Binder design against the Staphylococcus YolD-like protein

An asparagine, a polar residue set among the leucines and isoleucines of one helix, was the most distinctive feature of this site on the YolD-like protein from Staphylococcus.

Target sequence, possibly a single domain: MKVINPDMPVFSEDQLSILNDKITYIMHKNIFCILSYWHNGYIQNIEGLIDRINTLENYIAITKGHDNNEIKIPLNHIVNIDF

Starting minibinder, 94 residues: NSSSFAIILGFNLFDLQYLLESPDPNIRSYVRRIIQAKDREEGKRRIRDLIDYLKRRGFDVSDAEEAFERLEREDSPELMKEVMRLIVRAVRRQ

That asparagine was the target's N20. Every structure and outcome below is a model's prediction, and none was checked by experiment. Swaps were made in the binder, and each design was compared with the parent sequence, meaning the best one so far. The starting binder had no reliably modelled position on the target.

Design 1. K81F and R89L were predicted to weaken binding. Both replaced positive charges on helix 5 with hydrophobic groups. Neither parent nor variant docked convincingly, so no contact explained the drop.

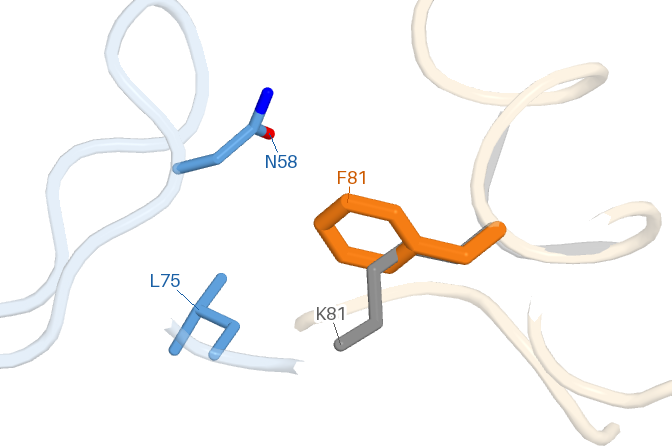
K81F near target N58 and L75, with the old binder overlaid on the new pose; old side chains are gray, new ones orange and target residues blue. Throughout, dashed lines are the polar contacts of just the one model drawn; the text follows the consensus of the predictions, so the two can differ.

Design 2. E21R and I35W ranked lower. They reversed a charge on helix 1 and put a bulky ring on helix 2, and the binder's placement remained uncertain.

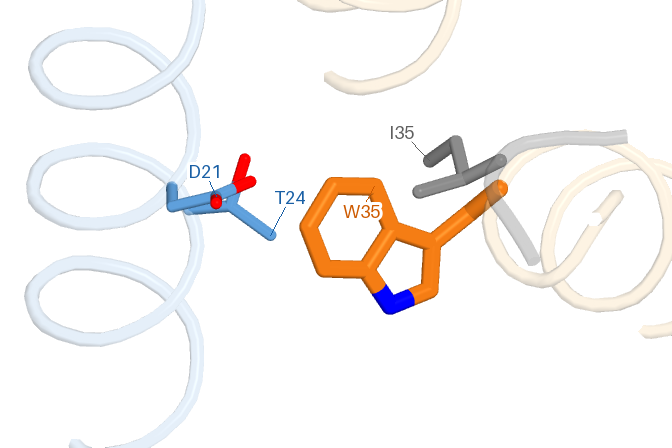
I35W near target D21 and T24, with the old binder overlaid on the new pose.

Design 3. A6L with R89M underperformed in silico. A larger side chain on helix 1 and a neutral, flexible one on helix 5 produced no dependable interface.

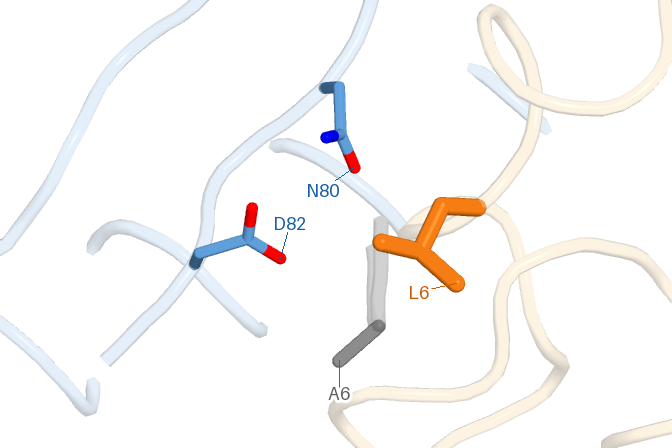
A6L near target N80 and D82, with the old binder superimposed on the new pose.

Design 4. The pair R89F and R92F was inferior by the score. Two arginines on helix 5 became aromatic rings, unable to form salt bridges, but without a credible complex the cause stayed unknown.

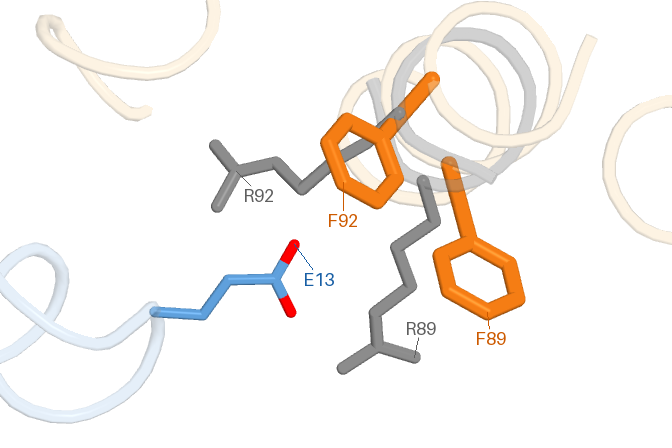
R89F and R92F beside target E13.

Design 5. With N12L, Q36V and R85Y, the binder was predicted to bind more weakly. Helices 1, 2 and 5 each became more hydrophobic, yet the binder did not settle on the target.

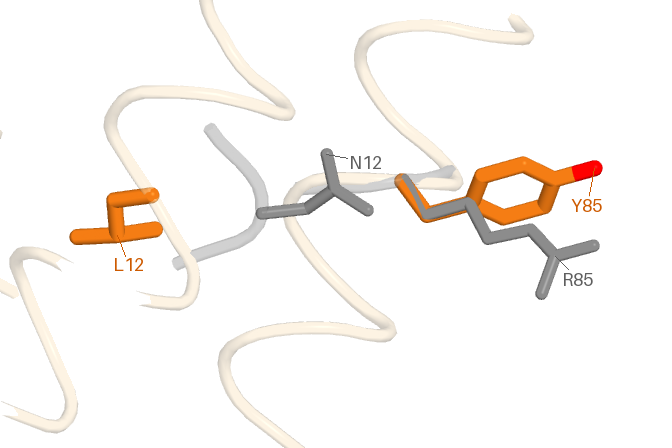
N12L and R85Y, with the old binder overlaid on the new pose and no target residue close enough to draw.

Design 6. S3A, N12Y and I35L ranked below the parent sequence. The biggest chemical change was the aromatic ring added to helix 1, flanked by milder swaps in the opening loop and helix 2. Docking stayed unresolved.

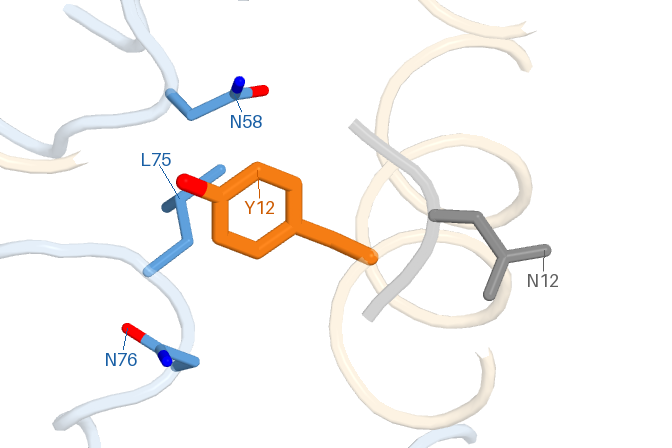
N12Y near target N58, L75 and N76, with the old binder superimposed on the new pose.

Design 7. Combining R32M and R89H was predicted to weaken binding. Helices 2 and 5 each lost an arginine, with no trustworthy contacts to show why that fared worse.

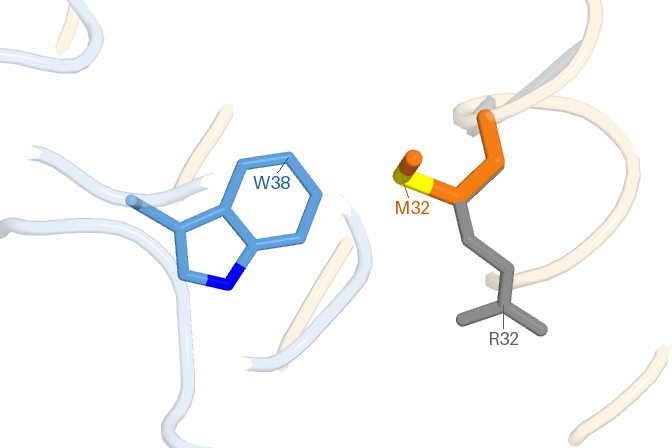
R32M near target W38, with the old binder overlaid on the new pose.

Design 8. L13Y, F14M and E21Q underperformed in silico. On helix 1, an aromatic ring was added at position 13, another removed at 14 and a charge neutralized at 21. The complex was too uncertain to interpret.

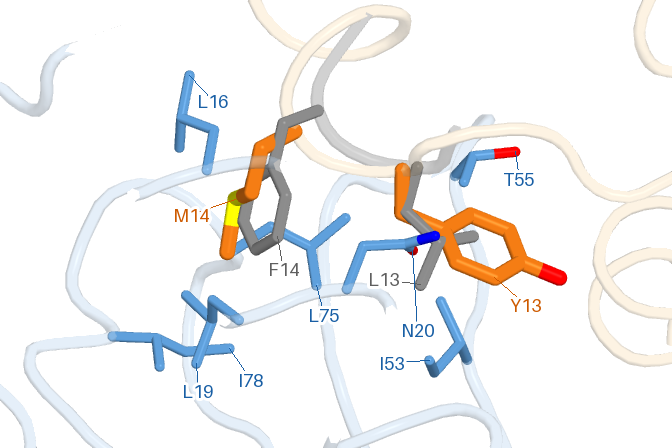
L13Y and F14M among target L16, L19, N20, I53, T55, L75 and I78.

Design 9. N12Q and R89N ranked lower. Both put neutral amides in place, one lengthening a helix 1 side chain and the other shortening one on helix 5. No clear binding mode emerged.

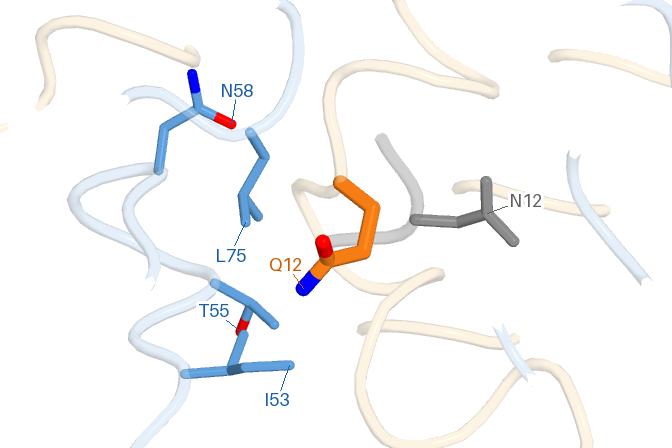
N12Q near target I53, T55, N58 and L75, with the old binder superimposed on the new pose.

Design 10. E21K, I35M and Q36T proved inferior by the score. A charge reversal on helix 1 and two reshaped neighbors on helix 2 left the binder without a defined site.

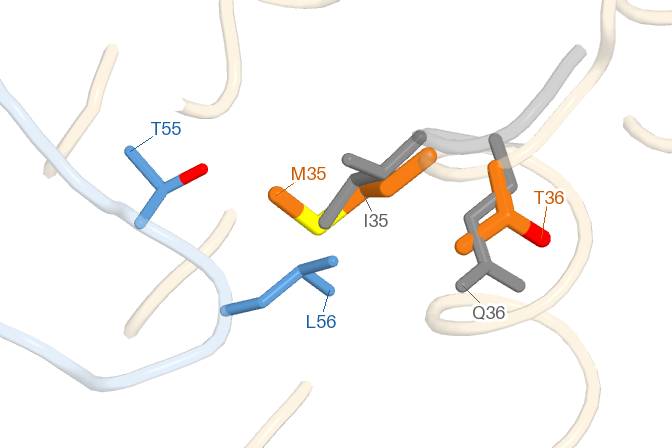
I35M and Q36T beside target T55 and L56.

Design 11. L16H with I35Q was predicted to bind more weakly. Polar groups replaced hydrophobic ones on helices 1 and 2, and the model again could not place the binder reliably.

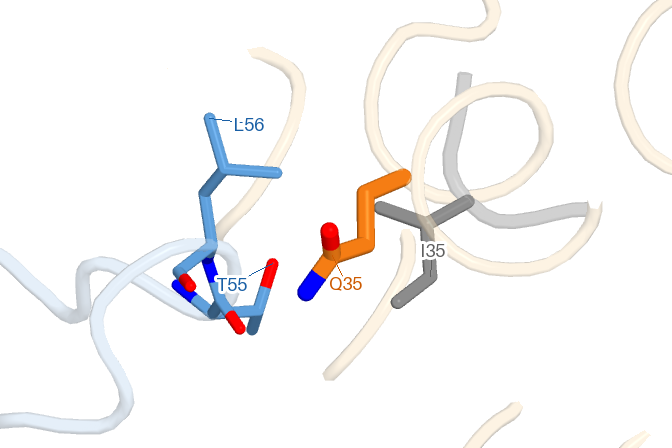
I35Q beside target T55 and L56.

Design 12. L13V and L20M were predicted to strengthen binding, and this became the parent sequence. Where the old leucines had no assignable contacts, helix 1 now lay in a defined position. Binder V13 rested against target I53 and T55 and made a backbone hydrogen bond to target N20, while binder M20 touched target L56. The compact valine may have let the helix approach more closely, and the flexible methionine may have adapted to the leucine surface, but neither swap was tried alone.

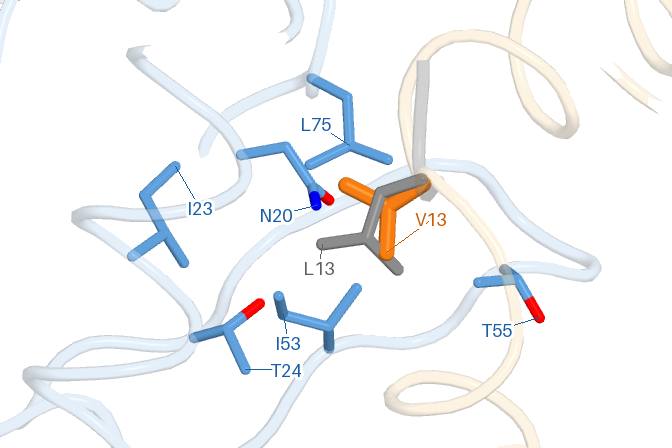
L13V among target N20, I23, T24, I53, T55 and L75.

Design 13. N1H and N12S ranked lower. Binder N1, in the opening loop, had made no lasting contact, whereas binder N12 had leaned against target N20. After the swaps the docking became unreliable. The shorter serine may have supported helix 1 less well, though its effect could not be separated from the histidine's.

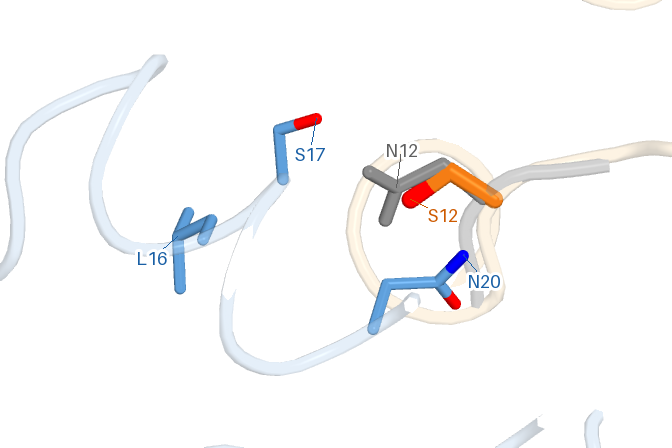
N12S near target L16, S17 and N20.

Design 14. N1Q, I8V and F14L were predicted to weaken binding greatly. The defined complex disappeared. Binder N1 and I8 had not engaged the target consistently, but the ring of binder F14 had nestled among target L16, L19, N20, I23 and L75. F14L was therefore the likeliest cause: leucine is hydrophobic too, but probably could not fill the space of a broad, flat ring.

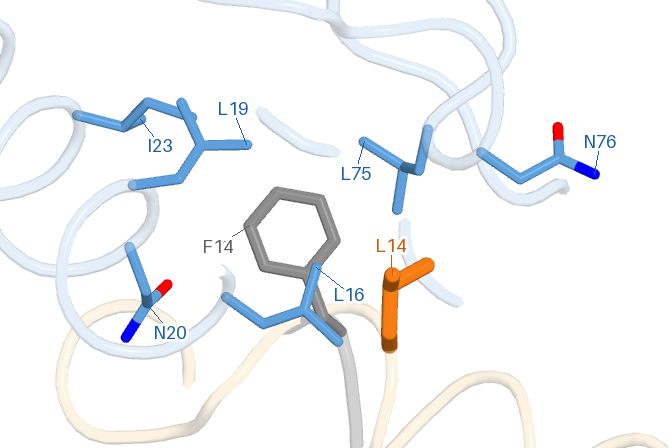
F14L among target L16, L19, N20, I23, L75 and N76.

Design 15. Q17V and D39T outperformed the parent sequence in silico and were carried forward. On helix 1, binder Q17 had lain against target N58, L75 and N76. The valine kept N58 and L75 and exchanged N76 for T55, plausibly because a small nonpolar group suited the leucine and the threonine's methyl. Loop position 39 had no persistent contact before or after, although an indirect effect remained possible. The gain came despite binder V13 leaving target I53 and binder I35 leaving target T55.

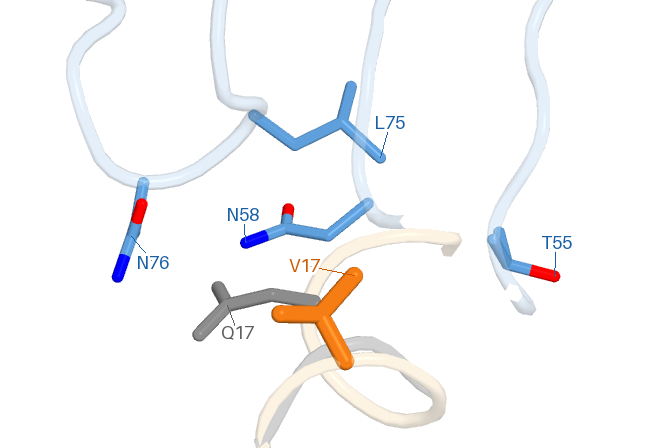
Q17V beside target T55, N58, L75 and N76.

Design 16. F14H with E21Q ranked far lower. Binder F14 had occupied its largely hydrophobic pocket and binder E21 had hydrogen-bonded to target N76, but the variant could no longer be placed with confidence. Glutamine can still form such a bond, so suspicion fell on the smaller, polar histidine. Together with design 14, this suggested that position 14 needed both size and hydrophobicity.

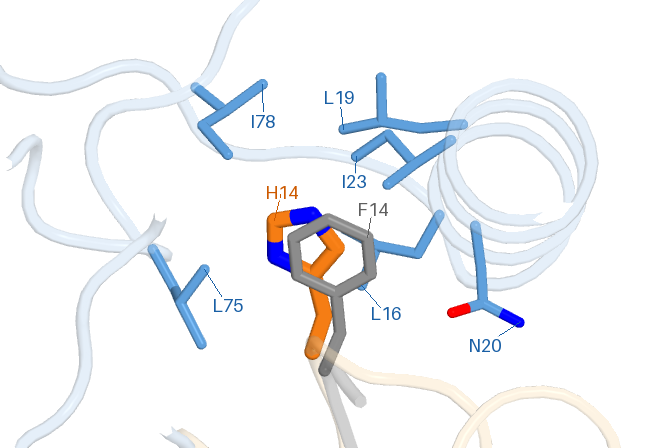
F14H among target L16, L19, N20, I23, L75 and I78.

Design 17. N12I, E21Q and R85K were predicted to bind much more tightly, and all three were kept. Binder R85 had touched target E13; the lysine retained that contact and also reached target D14, forming a salt bridge. Binder Q21 preserved the hydrogen bond to target N76 and now rested against it as well, which further implicated F14H in design 16. Binder I12 only grazed target N20, which the asparagine had contacted more fully. The binder also shifted: its G10 and F14 gained backbone hydrogen bonds to target T24 and N20 respectively, its F11 met target T24, and its V17 left target T55. Better seating of helix 1 and the new charge pair probably both helped, but no single swap could be credited.

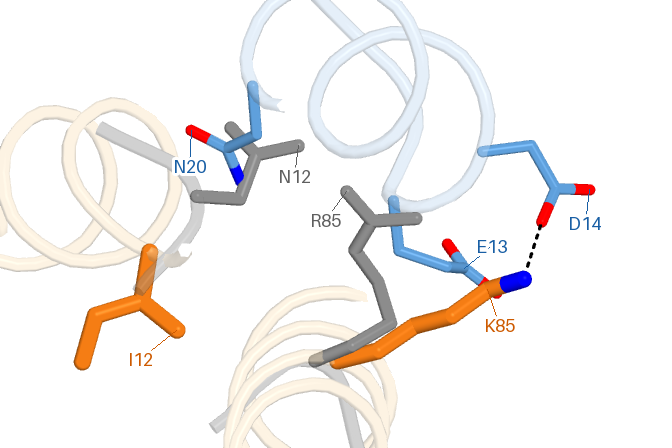
R85K and N12I with target E13, D14 and N20, the old binder overlaid on the new pose.

Design 17 was the best overall, ranking far above the start with a confidently predicted interface. It carried N12I, L13V, Q17V, L20M, E21Q, D39T and R85K.

Final sequence: NSSSFAIILGFIVFDLVYLMQSPDPNIRSYVRRIIQAKTREEGKRRIRDLIDYLKRRGFDVSDAEEAFERLEREDSPELMKEVMKLIVRAVRRQ

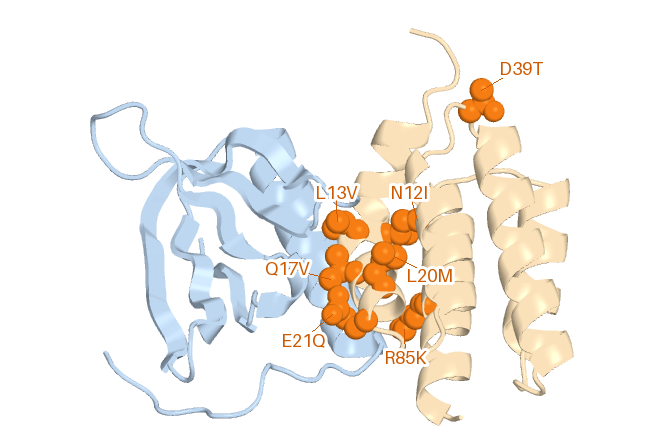
The whole final complex, with the target pale blue, the binder pale orange and side chains that differ from the start shown as orange spheres.

The predictions favored a helix laid closely over target N20, which formed hydrogen bonds with binder D15 and the backbone of binder F11, V13 and F14. A large hydrophobic ring at binder position 14 appeared central, filling the pocket of target L16, L19, I23, L75 and I78. Around it, the preferred designs had compact valines at 13 and 17, facing target T55 and L75 respectively, and an amide at 21 to pair with target N76. Binder L16, R32, I35 and Q36 covered the target's T55 and L56 loop.

On helix 5, the model favored positive side chains opposite the target's acidic residues: binder K81 with target D21, K85 with D14, and R89 and R92 with E13. Designs that removed these charges all ranked lower, though they included other swaps and lacked reliable structures. The predictions argued for keeping those charges, preserving the close approach to target N20 and, most strongly, avoiding a smaller or polar side chain at binder position 14.